# Designing a minibinder for a Bacteroidota sensor of ECF-type sigma factor

Target, a sensor of ECF-type sigma factor from a Bacteroidota bacterium: MKTFKIKTVLLLAFISLSGITFSQPMGPPPKGKQAQRQEKKENIEAMKVAFITSKLDLTPEEAQKFWPVYNQFTEKMHELRKKRRQDEREAKQNFEEMTDKEAEQAIDNDLAVRQKELDLQKEYNTKFKTVLPLKKVAKLYHAEEQFKMVLLKKLKDKPER

Starting binder: DDDDDDDDLDDEILAYIALLALIAGPPDVKFSPRQIERAADTLTRWRVPPEDVAVIVRRLRRR

Predicted complex (target, then binder):
């Protein structure tokens, strides 16, 4: 099952690349900023998967059930946070022309989105409990903090000269 | 704007990319002012001390 998951991820990446091959007689152009960011995003995701799998001592069966749920959670949370950033940017751009009613609605909408973020976290905490033993769910939140701390410590150990 | 994909990149992933750029060294990844602000906000939500956030922001701006 481990090789199947790795193979599936590589296959999806390959399918995405193959969609552009017919138009390039000299091979693909040099990577742009967006492609480099996608590669670095994928590297971070792989590092996080490896770190959390190890810290929780996930069995192959647990990992196979857990990671799709975790990835769904992060995708949905990203969409909510993206909406908040977009709403904040729009409110800042329109602030001087906003009526008091519009300003109240913007505040209420921001609070509603923050409530949705909390509700989503609660929903997925319940879903994590269906695919992991309870103590491993608790370890998940600790492991996420540990992953952040490892990177911050490495940065402090490598100061700018 | 000069950054076409900021909203599609997750806040935490952006912060991790920024930290790895400072740790791993190659200067070929640069960050817009908006990306630096988002990374700083994320580090603050992670409860990184403000003095450390300020150092990270300064280092990102220098790249």
């Amino acid at each position: 099952m481990k090789t199947f998951k790795i193979k599936t991820v590589l296959l999806l990446a390959f399918i995405s690349l193959s969609g552009i091959t017919f138009s390039q007689p000299m091979g693909p152009p040099p990577k742009g900023k967006q492609a480099q960011r996608q590669e670095k995003k994928e590297n971070i995701e792989a590092m996080k998967v490896a770190f959390i799998t190890s810290k929780l001592d996930l069995t192959p069966e647990e990992a196979q059930k857990f990671w799709p749920v975790y990835n769904q959670f992060t995708e949905k949370m990203h969409e909510l946070r993206k909406k908040r950033r977009q709403d904040e940017r729009e409110a800042k751009q329109n602030f001087e022309e906003m009526t008091d009613k519009e300003a109240e609605q913007a505040i209420d909408n921001d609070l509603a989105v923050r409530q949705k973020e909390l509700d989503l976290q609660k929903e997925y905490n319940t879903k994590f409990k269906t695919v992991l033993p309870l103590k491993k769910v608790a370890k998940l939140y600790h492991a996420e903090e540990q992953f952040k701390m490892v990177l911050l410590k490495k940065l402090k150990d490598k100061p700018e000269r | 704007d000069d950054d076409d994909d900021d909203d599609d990149l997750d806040d935490e992933i952006l912060a991790y990319i920024a930290l790895l750029a400072l740790i791993a060294g190659p200067p070929d990844v640069k960050f817009s002012p908006r990306q630096i602000e988002r990374a700083a906000d994320t580090l603050t939500r992670w409860r990184v001390p403000p003095e450390d956030v300020a150092v990270i922001v300064r280092r990102l701006r220098r790249r």

All structures and binding outcomes here are computed predictions, and none has been tested by experiment.

## The acidic N-terminus and the helices beyond

Problem: A mutant binder carrying Asp6 to Glu, Leu9 to Asn and Asp11 to Gly is predicted to bind about as well as the reference, initially the starting binder. True or false?

Solution: False; it is predicted to bind worse. Loop residue Leu9 rests against target Lys41, and Asp11 in helix 2 forms a salt bridge with target Arg85. Neither replacement keeps a steady contact, and Glu6 only grazes target Arg37. Glycine may also loosen the helix.

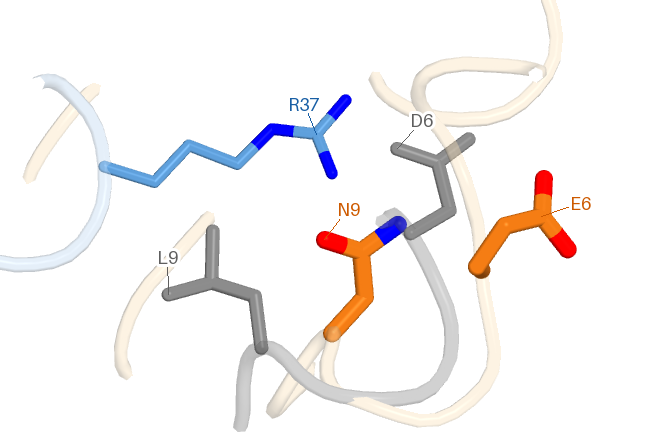
Leu9 to Asn and Asp6 to Glu near target Arg37, with the old binder overlaid on the new pose (old side chains gray, new orange, target blue). Each close-up shows one of several predicted models, with close polar atoms joined by dashes; the text goes by what most predictions agree on, which may be fewer bonds.

Problem: Do Asp8 to Trp, Trp46 to Asp and Asp52 to Gln enhance predicted affinity?

Solution: No, it is greatly diminished. The mutant cannot be placed reliably on the target. In the reference, Asp8 and Asp52 pair with target Lys82 and Lys156, while Trp46 in helix 3 lies against target Lys148. Any of these losses could matter.

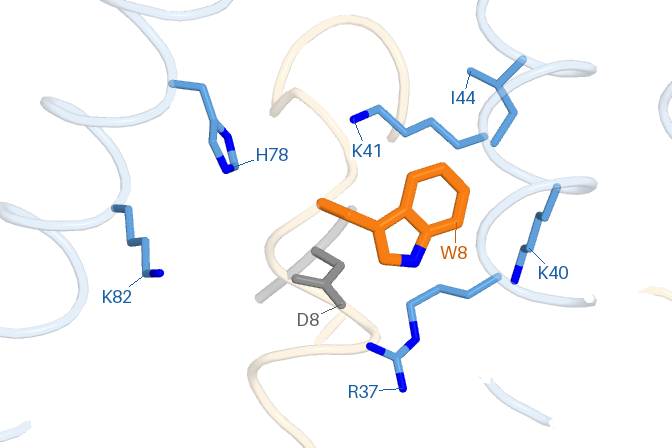
Asp8 to Trp, with target residues including His78 and Lys82.

Problem: Would the binder be expected to bind better or worse after Leu20 to Gly and Val29 to Ala?

Solution: Worse. Leu20 in helix 2 covers target Ile44 and Met47, and glycine has no side chain to fill that hydrophobic space. Shortening loop residue 29 removes only a faint contact with target Lys40, so position 20 is the likelier cause.

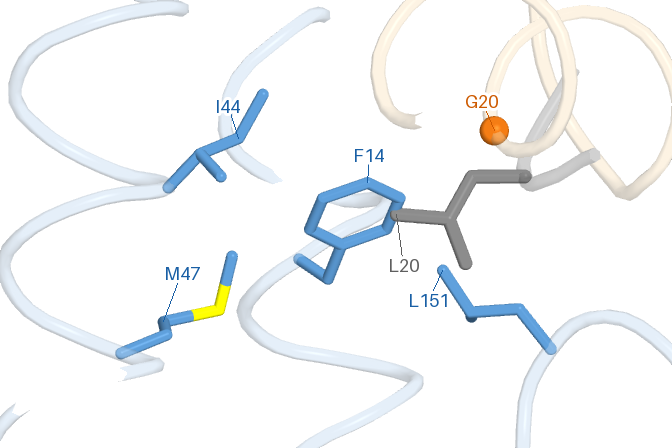
Leu20 to Gly, with target Phe14, Ile44, Met47 and Leu151.

## Helix 2 and the loop that follows

Problem: Is combining Asp5 to Ala, Leu20 to Val and Pro26 to Glu a predicted upgrade?

Solution: Yes, an upgrade, and this mutant becomes the reference. Pro26 has no lasting contact, whereas Glu26 forms a salt bridge with target Lys40. Val20 still meets target Ile44, though not Met47, and Ala5 gives up a salt bridge to target Arg37. The new charge pair plausibly helps, but is not tested alone.

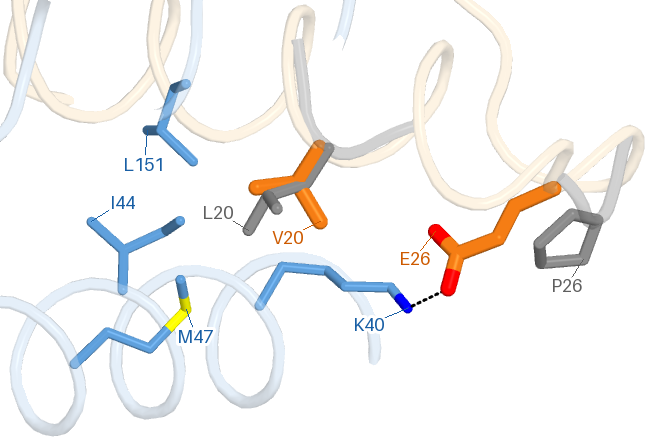
Leu20 to Val and Pro26 to Glu, with target Lys40, Ile44, Met47 and Leu151.

Problem: Would the mutant with Ile13 to Phe, Glu26 to Arg and Arg34 to Gln be expected to bind less well than the reference?

Solution: Yes, much weaker binding is predicted. Arg26 loses the bridge to target Lys40 and brings positive charge to a positive surface. Phe13 retains isoleucine's contacts with target Lys41 and Ile44 and adds Glu45, while Gln34 ends a like-charge encounter with target Arg89. The charge reversal is the clearest suspect.

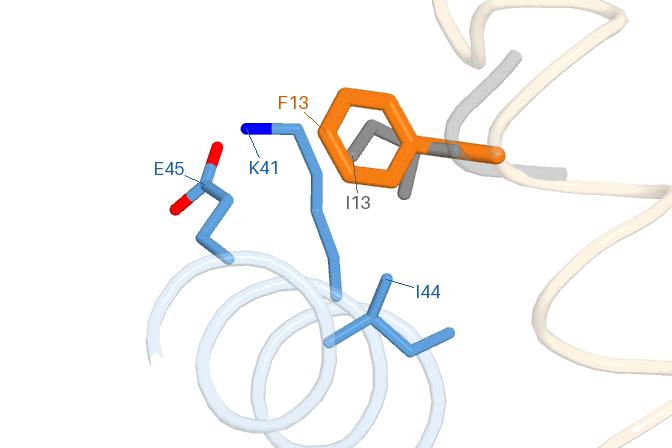
Ile13 to Phe, with target Lys41, Ile44 and Glu45.

Problem: Do Ile13 to Asn, Val20 to Ile and Trp46 to Phe leave predicted binding intact?

Solution: No, they impair it severely. Short, polar Asn13 loses target Lys41 and probably suits greasy Ile44 poorly. Ile20 trades target Ile44 for Met47, and Phe46 still meets target Lys148 with a smaller ring. Elsewhere, binder Asp7 loses its bridges to target Arg85 and Arg89.

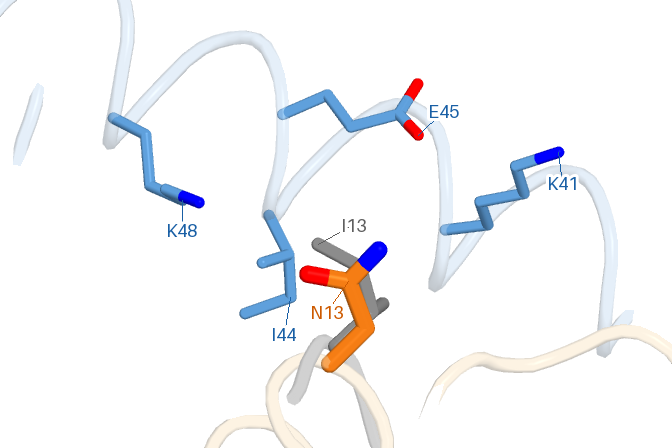
Ile13 to Asn, with target Lys41, Ile44, Glu45 and Lys48.

Problem: With Glu12 to Asp and Ala24 to Lys, the mutant and the reference are predicted to bind about equally. True or false?

Solution: True, about equally, so the reference stays. The shorter acid at position 12 still pairs with target Arg81. Ala24 only brushes target Lys158, so little is lost when Lys24 finds no partner.

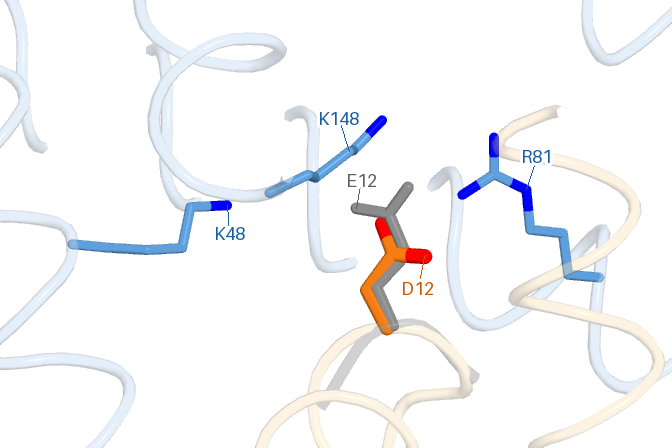
Glu12 to Asp, with target Lys48, Arg81 and Lys148.

## Contacts along the target's helices and C-terminal tail

Problem: Does a mutant with Asp10 to Pro, Asp11 to Met and Arg59 to Gln show enhanced predicted affinity?

Solution: No, diminished. Pro10 stays against target His78, and Met11 touches target Arg85 but cannot form a salt bridge. In helix 4, Gln59 loses arginine's contact with target Glu160. Poorer charge matching at both ends may be responsible.

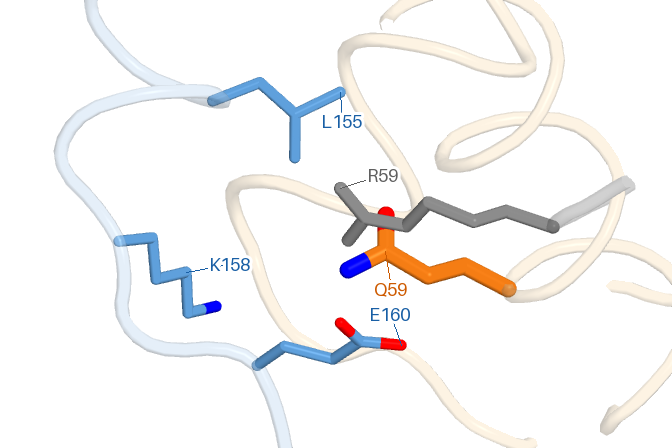
Arg59 to Gln, with target Leu155, Lys158 and Glu160.

Problem: Would predicted binding be better or worse after Leu22 to Gln and Leu43 to Gln?

Solution: Far worse, and no dependable bound arrangement emerges. In the reference, Leu22 sits against target Leu155, and Leu43 in helix 3 skims target Leu152. Polar amides probably suit this leucine patch badly and may also unsettle the binder's own core.

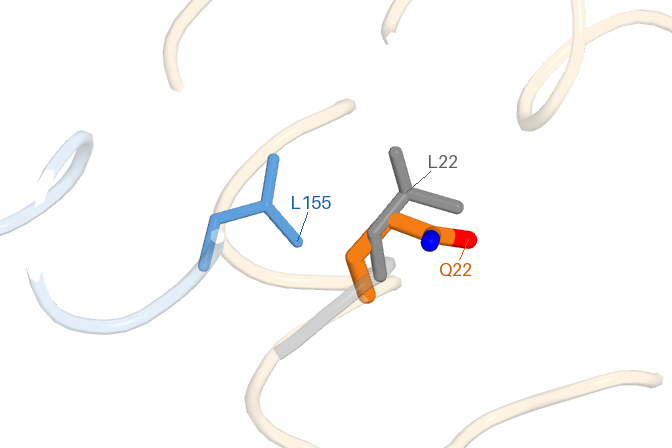
Leu22 to Gln beside target Leu155, with the mutant overlaid on the earlier pose.

Problem: Is Asp8 to Glu with Ile13 to Phe a predicted upgrade?

Solution: No, a downgrade. Glu8 keeps the backbone hydrogen bond with target His78 but loses the bridge to target Lys82, suggesting that length matters as well as charge. Phe13 again reaches target Glu45 alongside Lys41 and Ile44, but touching more residues need not mean fitting better.

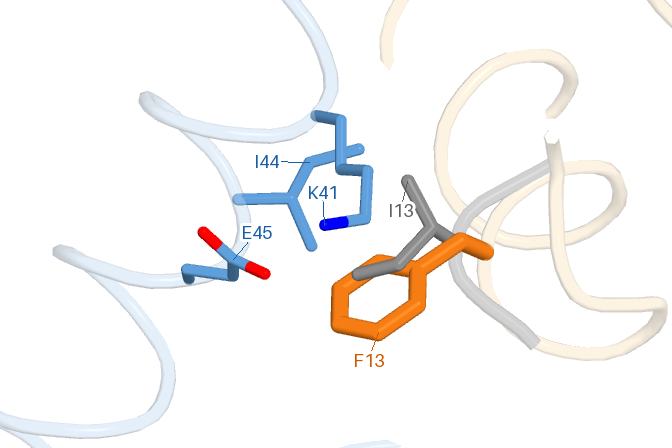
Ile13 to Phe, with target Lys41, Ile44 and Glu45.

Problem: Would the mutant with Ala24 to Asp, Glu26 to Val and Arg59 to Phe be expected to bind less well than the reference?

Solution: Yes, weaker binding is predicted. Val26 and Phe59 lose their predecessors' oppositely charged partners, target Lys40 and Glu160, which probably contributes. Asp24 remains only marginally in touch with target Lys158 and offers no salt bridge in return.

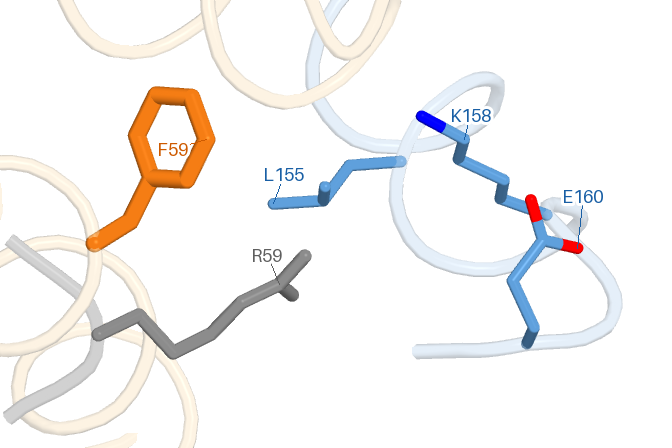
Arg59 to Phe, with target Leu155, Lys158 and Glu160.

Problem: Do Asp7 to Glu and Ala24 to Lys leave predicted binding intact?

Solution: Yes, essentially untouched, and neither is kept. Glu7 in helix 1 no longer leans on target Lys82, but preserves the bridges to target Arg85 and Arg89, whose long side chains can presumably adjust. Lys24, like alanine, hardly meets target Lys158.

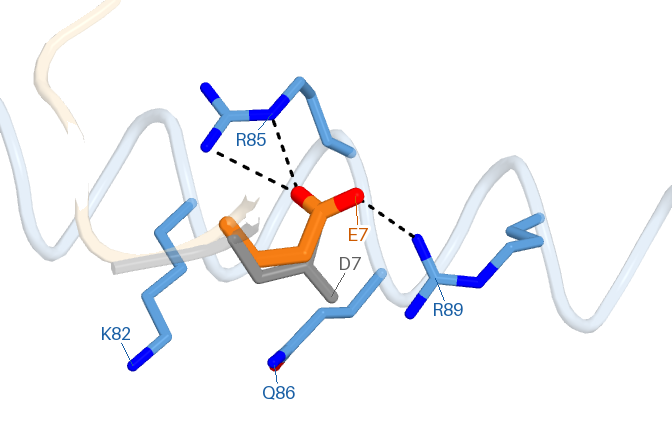
Asp7 to Glu, with target Lys82, Arg85, Gln86 and Arg89.

Problem: A mutant with Asp11 to Gln and Ile17 to Glu is predicted to match the reference. True or false?

Solution: False; it is predicted to bind far worse. Gln11 touches target Arg85 without the salt bridge, and binder Asp7 and Asp8 lose bridges to target Arg85 and Lys82. Glu17 lies against target Lys40 but forms no charge pair, suggesting that this helix 2 position favors hydrophobic contact with the lysine's carbon chain.

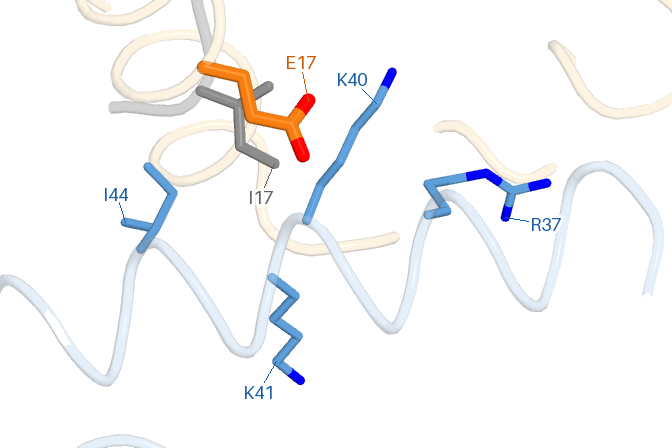
Ile17 to Glu, with target Arg37, Lys40, Lys41 and Ile44.

## Helix 1, helix 2 and the loops

Problem: Do Asp2 to Asn and Val55 to Ala enhance predicted affinity?

Solution: No, it is comparable, and the reference stands. Asp2 has only a glancing contact with target Lys33, which Asn2 drops. Position 55 in helix 4 does not engage the target with either side chain.

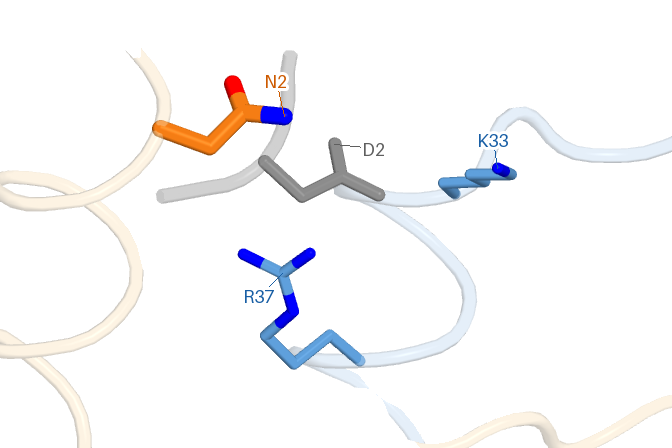
Asp2 to Asn, with target Lys33 and Arg37.

Problem: Would the binder be expected to bind better or worse after Ile13 to Met and Gln35 to Ser?

Solution: Better, and this mutant becomes the reference. Met13 meets the same target residues as isoleucine, Lys41 and Ile44, while Ser35 in helix 3 drops a faint contact with target Arg37. Binder Asp2 and Ala5 settle against target Lys33, and Ala5 also against Gln34, but binder Asp7 and Asp11 lose their bridges to target Arg85. These contacts do not clearly explain the gain; flexible methionine may simply fit more easily.

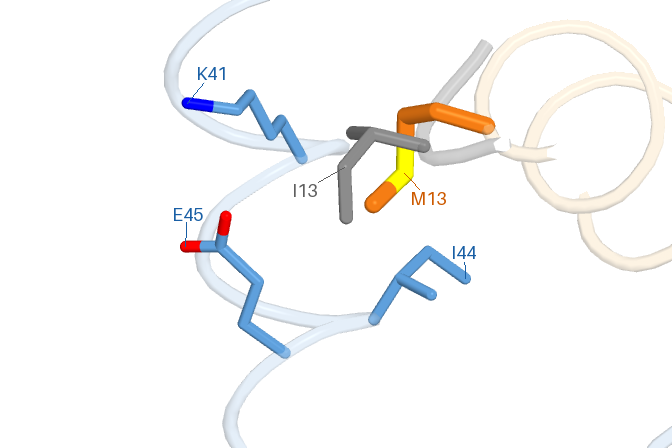
Ile13 to Met, with target Lys41, Ile44 and Glu45.

Problem: Is Asp7 to Glu with Leu19 to Ile a predicted upgrade?

Solution: No, more of a sidegrade, and it is not carried forward. Glu7 preserves the backbone hydrogen bond with target Arg85 and the bridge to target Arg89. Ile19 extends leucine's contact with target Leu152 to Leu151 and Leu155, with no evident benefit.

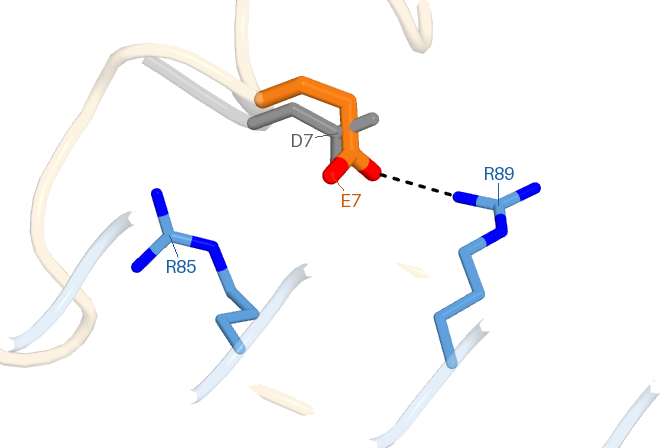
Asp7 to Glu, with target Arg85 and Arg89.

Problem: Would the mutant with Ala5 to Glu and Glu26 to Pro be expected to bind less well than the reference?

Solution: Yes, weaker binding is predicted. Glu5 loses alanine's contacts with target Lys33 and Gln34, and restoring Pro26 removes the bridge to target Lys40. Binder Asp11 regains its bridge to target Arg85, which apparently does not compensate.

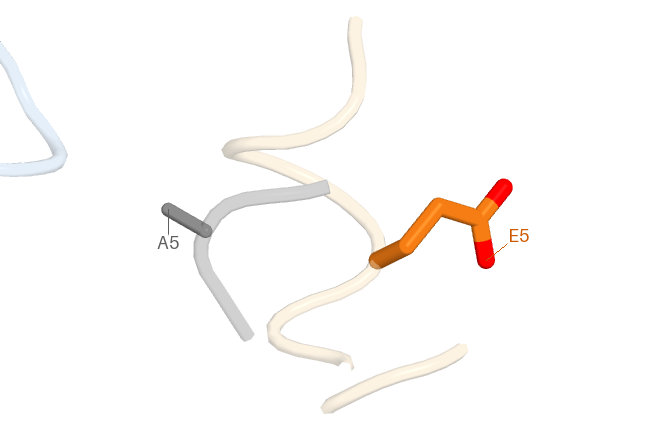
Ala5 to Glu, with the old binder overlaid on the new pose and no target residue near enough to draw.

Problem: Do Ala24 to Arg, Glu26 to Lys and Trp46 to Phe leave predicted binding intact?

Solution: No, they impair it greatly. Lys26 loses target Lys40 and, like arginine there, is probably repelled. Nearby, binder Asp28 and Val29 let go of target Gln36. Arg24 only skims target Lys158, and Phe46 stays on target Lys148, though the smaller ring could still contribute to the decline.

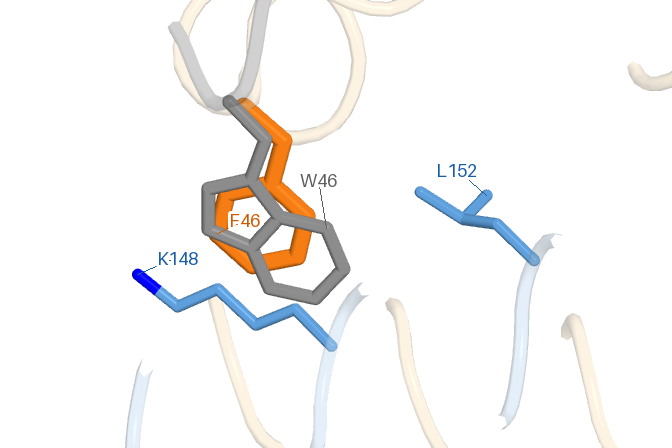
Trp46 to Phe, with target Lys148 and Leu152.

Problem: With Asp6 to Glu, Asp28 to Gln and Val29 to Asn, the mutant is predicted to equal the reference. True or false?

Solution: False; it is predicted to bind worse. Asp6 bridges target Lys33 and Arg37, whereas Glu6 keeps only Arg37. Gln28 loses a backbone hydrogen bond with target Gln36, and Asn29 barely reaches that residue, where valine sits snugly. Helix 1 and the loop both seem less securely held.

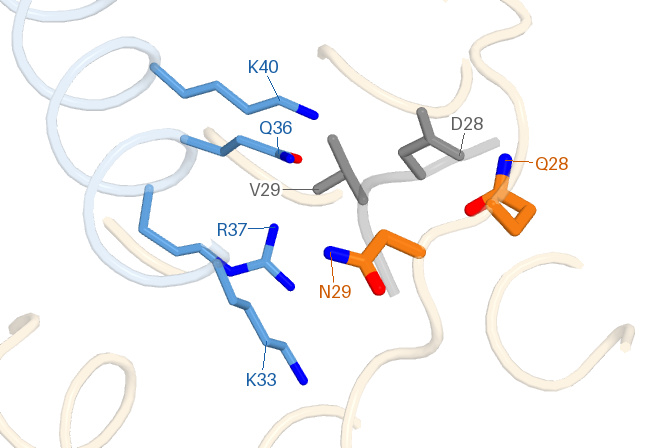
Val29 to Asn and Asp28 to Gln, with target Lys33, Gln36, Arg37 and Lys40.

## What the target wants from a binder

The best design carries Asp5 to Ala, Ile13 to Met, Leu20 to Val, Pro26 to Glu and Gln35 to Ser. It is predicted to bind far better than the starting binder, with a confidently modelled interface.

Final binder: DDDDADDDLDDEMLAYIALVALIAGEPDVKFSPRSIERAADTLTRWRVPPEDVAVIVRRLRRR

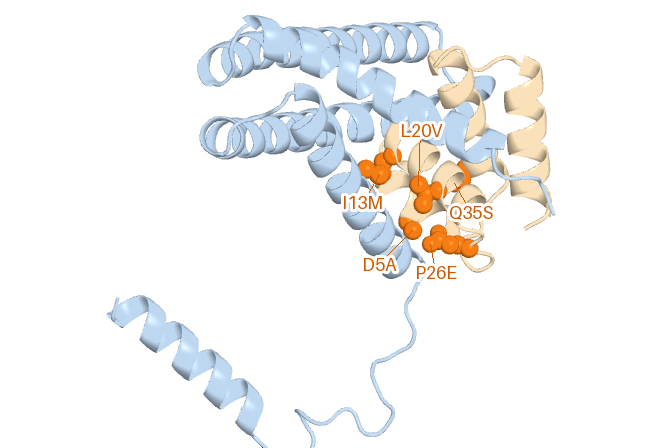
The final complex, with the target pale blue, the binder pale orange and side chains that differ from the start as orange spheres.

The predictions favor a hydrophobic face on helix 2. Binder Met13, Tyr16, Ile17 and Val20 gather around target Ile44, while Leu19, Leu22 and Ile23 cover target Leu151, Leu152 and Leu155. Binder Trp46 adds a large ring against target Lys148, and every mutant replacing it fares far worse.

Around that face, they favor matched charges: binder Asp6 for target Lys33 and Arg37, Asp or Glu at binder position 7 for target Arg89, and binder Asp8 for target Lys82. Binder Glu26 pairs with target Lys40, and every mutant removing it declines. In helix 4, binder Asp52 faces target Lys156, and binder Arg59 and Arg62 face target Glu160.

The predictions disfavor positive charge at binder position 26, polar residues at 13, 17, 22 and 43, phenylalanine at 13, glycine at 20, and replacing Asp11 or Arg59 with uncharged residues. Because substitutions always come in groups, each preference remains an inference.